# Side-chain swaps in a minibinder against a cupin domain

The surface covered by the binder was a patch of strands and neighboring loops on a cupin type-1 domain-containing protein from Nitrososphaerota. The binder was a 70-residue miniprotein with two helices. Nothing was tested in an assay: all structures and effects on binding were computed.

Target sequence: MDFLDNLKKTNILSSPVKKVKKNYFTGPIKIQEISTITRPNEHDMYHVKFLKSSRTKLHYHSGAQLLIVTKGTGSLILYKKKDHTASKFQIKITKTINLKNGDVSYIPAKTLHTHGAVKNEKIFSHIAINFYPNKNNAVKTVWFESDLKSNLFHKIS

Starting binder sequence: GLTEEEKQELLKELKFQAGVANAPVIGAGLAVDIAKEDNSDVYDTPLSLFYQFKAKFLKAKKKYDDVAAL

The predicted pose of the binder on its target:
């Protein structure tokens, strides 16, 4: 088994640019999917650039996630549900973590969060490693959006 | 002892765990490469992470190798 060779052969400059679903982000981003070249069975790996102070919308992953910052300044904001029904909820910020070049952050599975560039940052980039929750199931991501009028979040994916 | 079927199922799980441990090694290596291409002096941190993650990966690989040798 040749675990050590898979990524040494991956050139990030040649990794395919993924088509981005705009409704999951607040502005422009670029995503390169590194893992489609190496085709591992236990994670998805991306290089993500947040442009023009862009951020993710609220989401969680079924597995853990590791972020390795490669450029610029960003933030990771963790949330918990508050005053929820079966399908709609409010959120409360539980932690805000500033991210700078070289930082590593671990996000546990099923943790509601947003992340991206800080205000006025033109480019924030990181590697994301989305771990599969087990050997039988690929990672799933669940996205949410608020009704601006009520500030209640509902699933959009 | 393990039956051959039990051994193969355990190897699938251990392979999965070794791959999980290897993913951060791969990610830290890429971060070093990006820093070097940018002529940045911040590559020391991802290089240190690379070796930390590699140690964890080698432990997971050893577990797989020990079972495979049974």
């Amino acid at each position: 088994m040749d675990f050590l060779d898979n990524l040494k052969k991956t050139n990030i400059l040649s990794s395919p640019v993924k088509k981005v679903k705009k409704n999951y982000f607040t502005g422009p981003i670029k995503i390169q999917e590194i893992s489609t070249i190496t085709r591992p069975n236990e994670h998805d790996m991306y290089h993500v650039k947040f442009l023009k102070s862009s951020r993710t919308k609220l989401h969680y992953h079924s597995g853990a996630q590791l972020l390795i910052v490669t450029k610029g300044t960003g933030s990771l904001i963790l949330y918990k549900k508050k005053d929820h029904t079966a399908s709609k909820f409010q959120i409360k910020i539980t932690k805000t973590i500033n991210l700078k070049n070289g930082d590593v952050s671990y996000i546990p599975a099923k943790t509601l969060h947003t992340h991206g560039a800080v205000k006025n940052e033109k480019i924030f980039s990181h590697i994301a490693i989305n771990f599969y929750p087990n050997k039988n199931n690929a990672v799933k991501t669940v996205w949410f959006e608020s009704d601006l009028k009520s500030n209640l979040f509902h699933k959009i994916s | 002892g393990l039956t051959e079927e039990e051994k193969q199922e355990l190897l699938k799980e251990l392979k999965f765990q070794a791959g999980v441990a290897n993913a951060p090694v791969i990610g830290a290596g890429l971060a070093v490469d990006i820093a070097k291409e940018d002529n940045s002096d911040v590559y020391d941190t991802p290089l240190s992470l690379f070796y930390q993650f590699k140690a964890k990966f080698l432990k997971a690989k050893k577990k797989y190798d020990d079972v495979a040798a049974l």

Each variant was built from, and compared with, the best design so far, called the baseline. All swaps were in the binder.

## 1. F16N

As a result of F16N, predicted affinity fell sharply. In helix 1, the F16 ring had rested against target E42, Y132, N134 and K135, and without it the model could not place the binder reliably. A small polar amide probably could not cover the same surface.

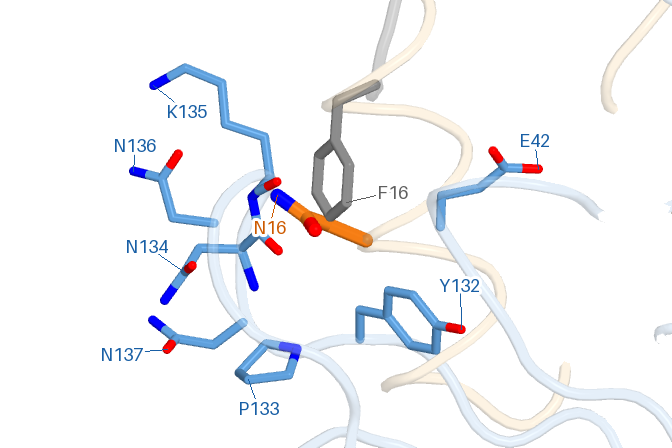
F16N overlaid on the earlier pose near target E42, Y132 and K135, with the old side chain gray, the new one orange and target residues blue. These views use one predicted model apiece and draw its polar contacts as dashes; the discussion ignores those that don't recur across predictions.

## 2. P24W

Per the model, binding after P24W dropped far below the baseline. Tryptophan kept the proline's contacts with target L66 and F131 and also reached Y106, but binder I26 lost target L7. The bulky ring may have shifted helix 1 out of its fit.

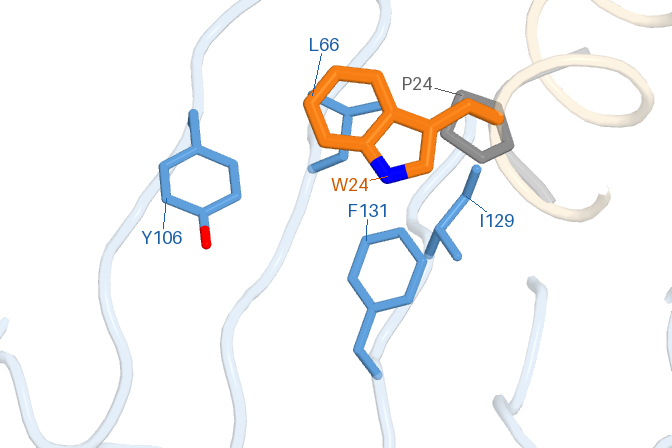
P24W with target L66, Y106 and F131.

## 3. A55P and A68K

Carrying A55P and A68K, the modelled complex appeared more stable, and this variant became the baseline. Neither helix 2 position touched the target consistently, before or after, so direct contacts did not explain the gain. Elsewhere, binder K12 gained a hydrogen bond to target N136 and binder A23 reached target F131, while contacts with target M1, F3 and E42 were lost.

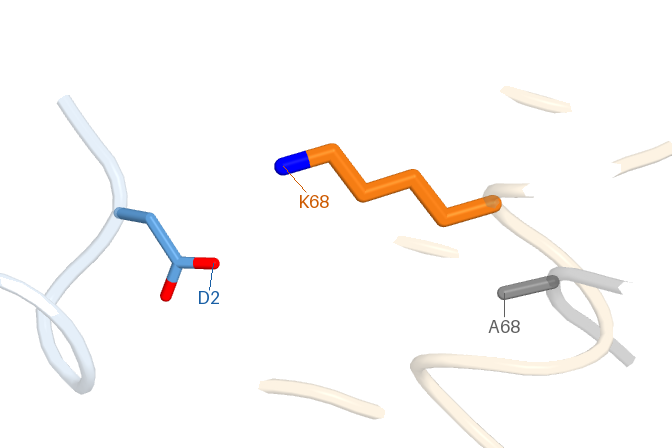
A68K with target D2.

## 4. K15R, A23S and K68R

With K15R, A23S and K68R, predicted binding worsened greatly, and no reliable pose emerged. Binder K15 had only grazed target E42, and K68 had no lasting contact, whereas A23 had nestled against target H43, I129 and F131. A hydroxyl in that largely nonpolar spot was the likeliest cause, although A23S was not tested alone.

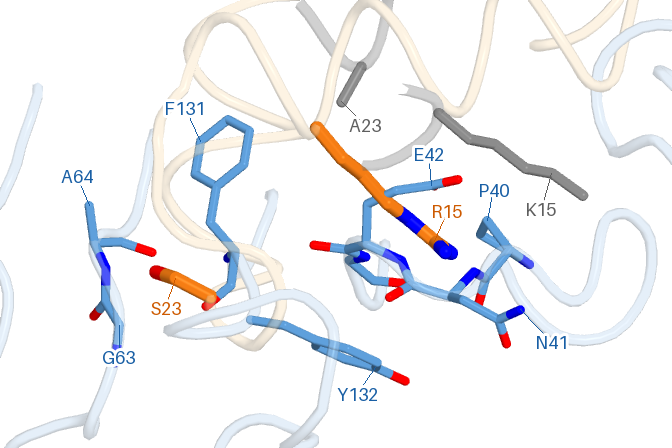
A23S and K15R overlaid on the earlier pose near target E42, H43 and F131.

## 5. G27I and Y64F

G27I and Y64F brought a steep decrease in predicted affinity and left the binder's placement uncertain. Binder Y64 had no stable contact, while G27 lay just within reach of target M45, I68, I127 and I129. A branched isoleucine may have been too large for that gap, though the swaps were not separated.

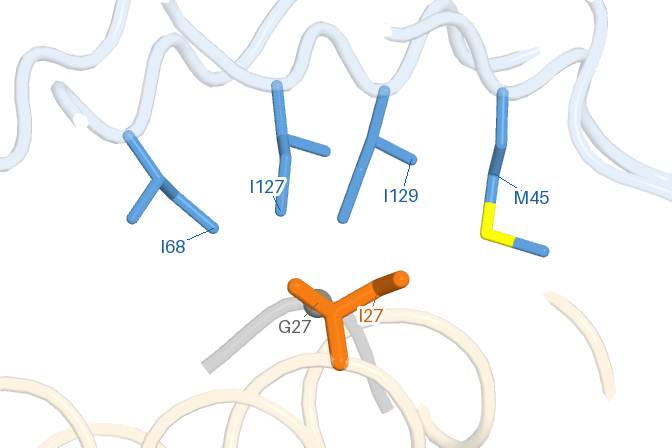
G27I with target M45, I68, I127 and I129.

## 6. K12R, V42L and L49K

After K12R, V42L and L49K, modelled binding moved below the baseline. Arginine kept the hydrogen bond to target N136 and added one to the backbone of target K135, but its positive charge sat close to that lysine's. In helix 2, position 42 lost target N101, and position 49 lost target I68 and V104. Either charge repulsion or lost packing could have been responsible.

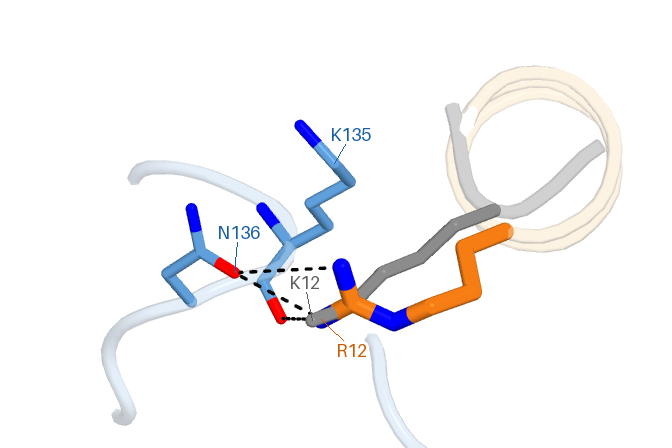
K12R with target K135 and N136.

## 7. K12D

With K12D, the predicted complex appeared less stable than the baseline. The shorter aspartate still touched target K135 but made no hydrogen bond to N136, and binder E13 lost its salt bridge to K135. New hydrogen bonds to target N101 and G102 apparently did not compensate. An opposite charge beside K135 was therefore not enough to help.

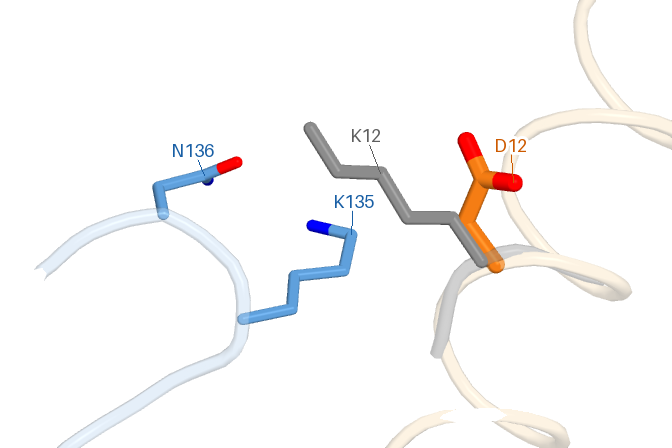
K12D with target K135 and N136.

## 8. K15L, L30H and I34M

The combination of K15L, L30H and I34M made predicted binding much worse, with no dependable pose. Binder K15 had been marginal, but L30 had lain against target I34, and the binder's own I34 against target I12 and T70. A polar histidine and a more flexible methionine may have disrupted this packing; their separate effects were unknown.

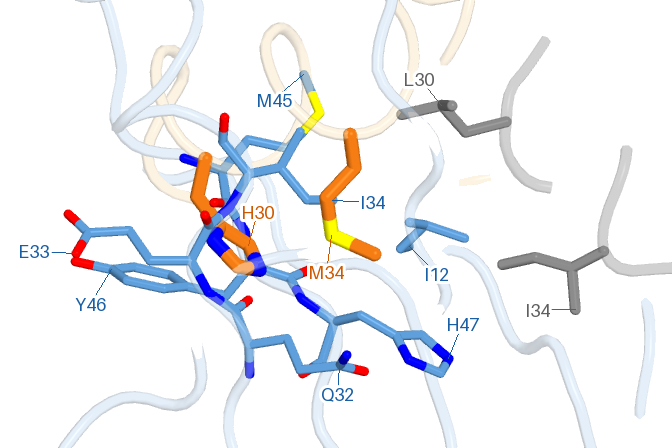
I34M and L30H overlaid on the earlier pose near target I12, I34 and H47.

## 9. E9W and D38Y

As a result of E9W and D38Y, computed affinity decreased greatly, and the model settled on no clear pose. Binder E9 had formed a salt bridge with target K135, which tryptophan could not replace, while D38 had no persistent contact. Losing the charge pair was a plausible but unisolated cause.

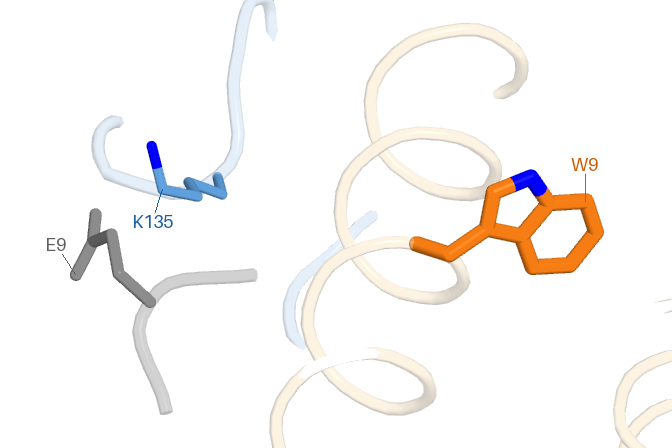
E9W overlaid on the earlier pose beside target K135.

## 10. L49Y

Per the model, L49Y moved binding downward. Leucine had touched both I68 and V104 on the target, whereas tyrosine kept only V104. The larger, flat ring seemed to fit less well between these aliphatic side chains.

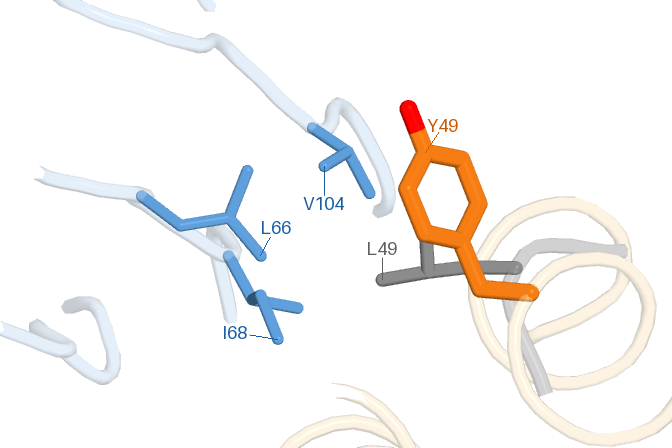
L49Y with target L66, I68 and V104.

## 11. A31G

Carrying A31G, the modelled complex appeared far less stable, and its pose became uncertain. Binder A31 had only brushed target I68, T70 and I127, so its contacts hardly accounted for so large a loss. Glycine may have loosened helix 1, left a cavity against the strands, or both.

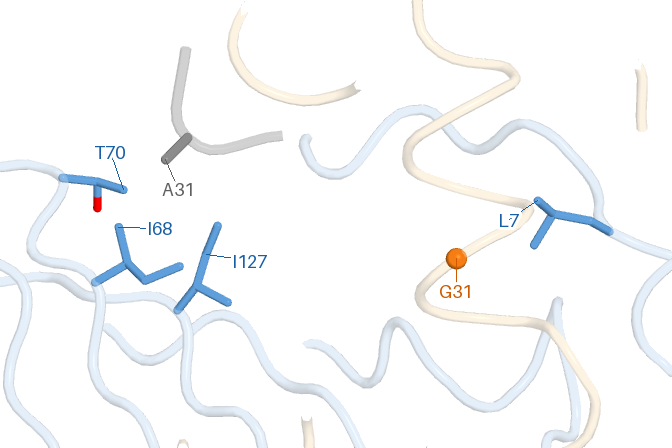
A31G overlaid on the earlier pose near target I68, T70 and I127.

## 12. V20W, A23Q and V42Y

For V20W, A23Q and V42Y, the prediction was much poorer binding, without a trustworthy pose. Binder V20 had touched target F131, A23 had met target H43, I129 and F131, and V42 had met target N101. Each swap enlarged a side chain already against the target, which suggested crowding but singled out no position.

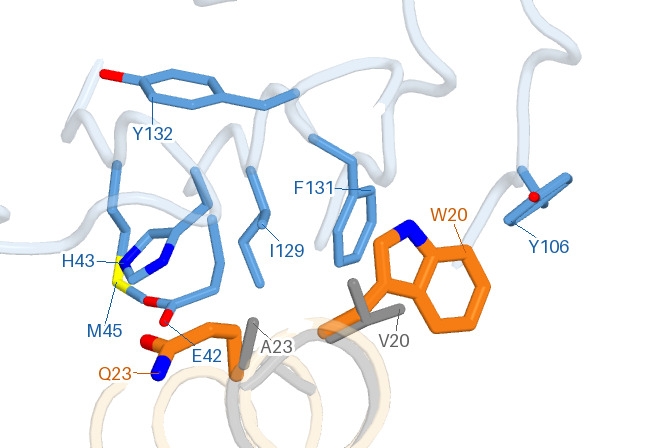
A23Q and V20W with target E42, H43, I129 and F131.

## 13. P46F

P46F increased predicted affinity and was carried forward into a new baseline. Like the proline, phenylalanine contacted target I68 and G102, but its ring presumably covered more of that surface. Binder V20 regained target E42, and binder V42 reached target G102. The gain came despite the loss of the hydrogen bond from binder K12 to target N136.

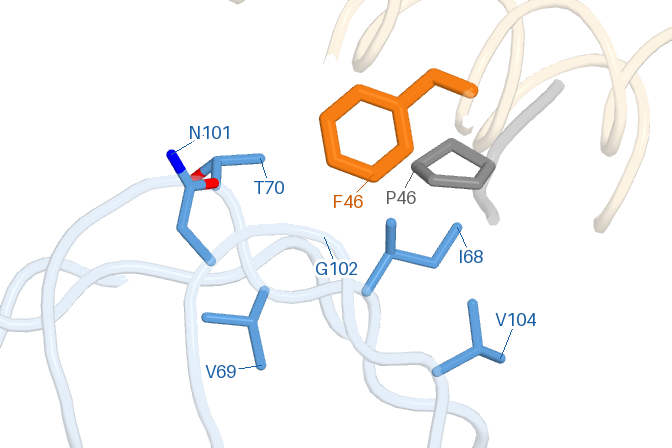
P46F with target I68, T70 and G102.

## 14. P24K, G27A and V42A

After P24K, G27A and V42A, modelled binding moved upward, and all three swaps entered the baseline. Alanine 27 packed against target M45 and I129, which glycine had only skimmed; a methyl group may have filled a gap too tight for isoleucine. Lysine 24 kept target F131 but lost L66, and alanine 42 kept target N101 but lost G102. Binder K12 recovered its bond to target N136. No swap could be credited individually.

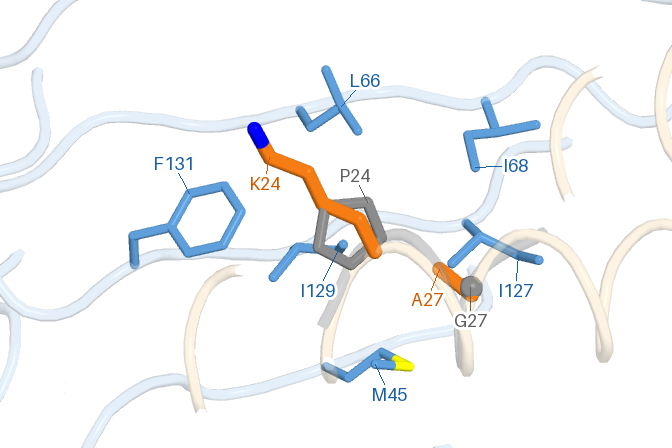
G27A and P24K with target M45, L66, I129 and F131.

## 15. F46H and L49N

With F46H and L49N, the predicted complex appeared about as stable as the baseline, which was retained. Histidine gave up packing against target I68 and T70 but hydrogen-bonded to target N101 and the backbone of V69 and G102. Asparagine stayed against target V104 and also bonded to the G102 backbone. These polar bonds seemed to offset the lost nonpolar contact.

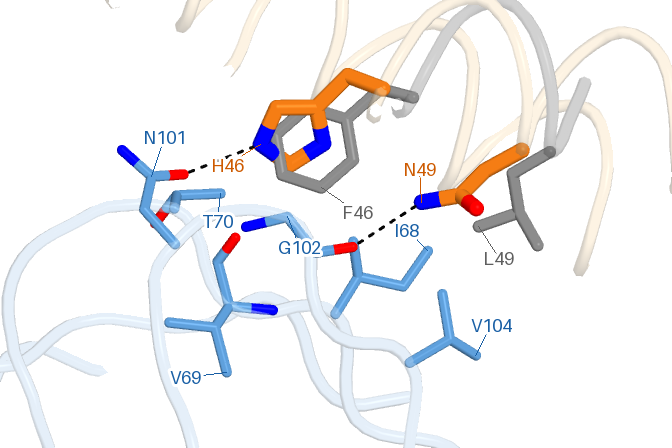
F46H and L49N with target V69, N101, G102 and V104.

## 16. F16S and I34L

Under F16S and I34L, predicted binding worsened markedly. Serine kept only a faint touch on target E42, and binder E9 and K12 lost their bonds to target K135 and N136. Leucine 34 retained target H47 and T70 while trading I127 for I12. Given the F16N result, removal of the ring was probably the main cause.

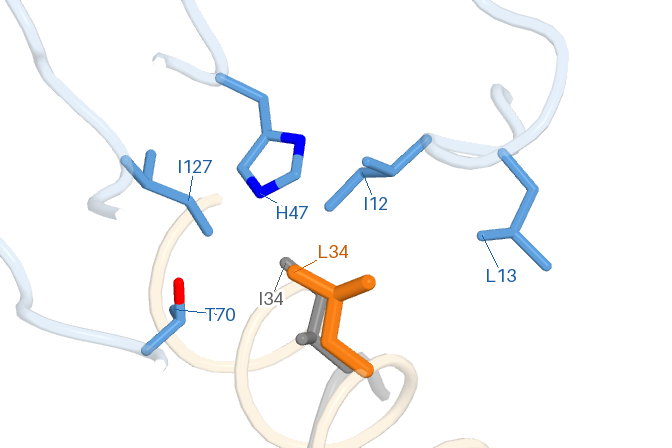
I34L with target I12, H47, T70 and I127.

## 17. F16L and A42E

As a result of F16L and A42E, computed affinity fell steeply. Glutamate 42 touched target N101 and G102, but leucine 16 scarcely reached target E42 and missed Y132, N134 and K135. Binder E9 and K12 again lost their hold on that loop. Nonpolar character alone thus seemed insufficient at position 16, although A42E may have contributed.

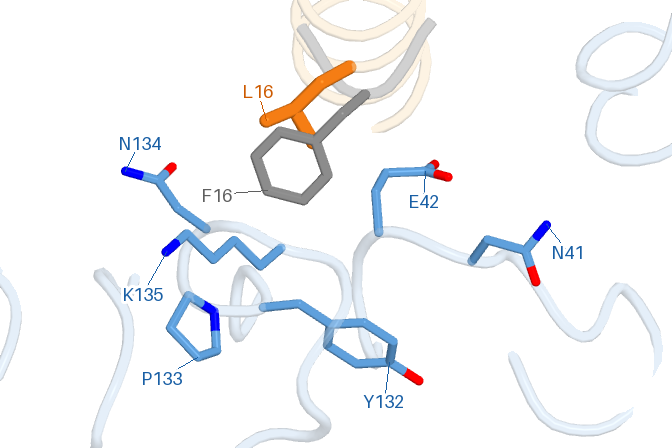
F16L with target E42, Y132, N134 and K135.

## 18. D33A

Per the model, binding after D33A moved neither clearly up nor down, and the baseline was kept. Neither aspartate nor alanine made lasting contact with the target from this helix 1 position, consistent with the charge being dispensable.

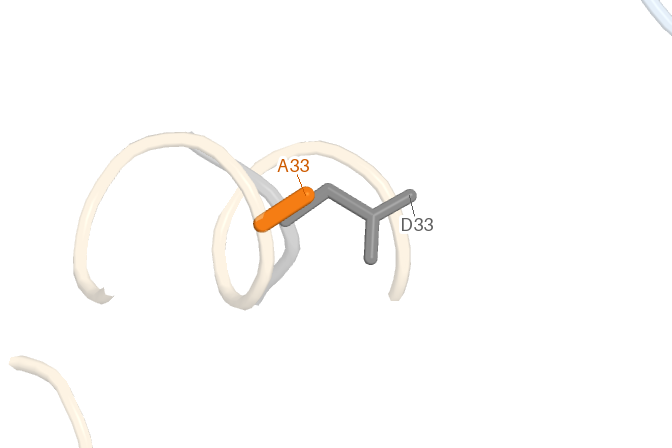
D33A, with no target residue near enough to be drawn.

## The best design and what the target favors

The best design was variant 14, carrying P24K, G27A, V42A, P46F, A55P and A68K. It was predicted to bind far better than the starting design, with a confidently modelled interface.

Final binder sequence: GLTEEEKQELLKELKFQAGVANAKVIAAGLAVDIAKEDNSDAYDTFLSLFYQFKPKFLKAKKKYDDVKAL

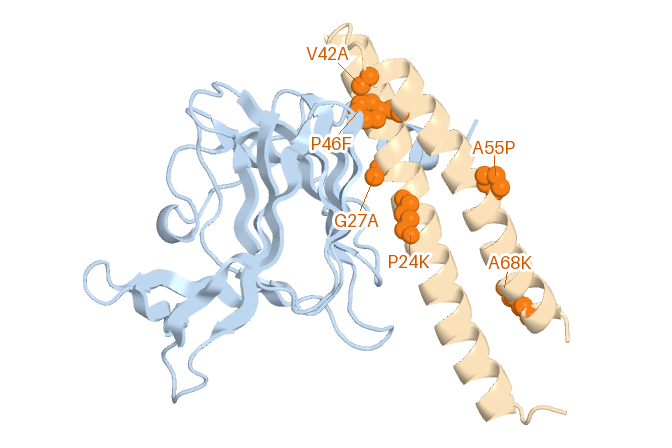
The whole final complex, with the target pale blue, the binder pale orange and side chains that differ from the start as orange spheres.

At the target loop from Y132 to N136, the predictions favored phenylalanine at binder position 16; every variant that replaced it fared far worse. Around it, they favored acidic residues at 9 and 13 to pair with target K135, and lysine at 12, within reach of target N136.

Against the target strands, the predictions favored alanine at binder positions 23, 27 and 31, flanked by nonpolar V20, I26, L30 and I34. Tryptophan at 24 and glycine at 31 were each strongly disfavored alone. Serine or glutamine at 23 and isoleucine at 27 also looked best avoided, though each was tried only alongside other swaps.

Near target I68, G102 and V104, the predictions favored phenylalanine over proline at binder position 46, and leucine over tyrosine at 49. This edge also accepted histidine and asparagine together at those positions, where both could hydrogen-bond to the target's backbone.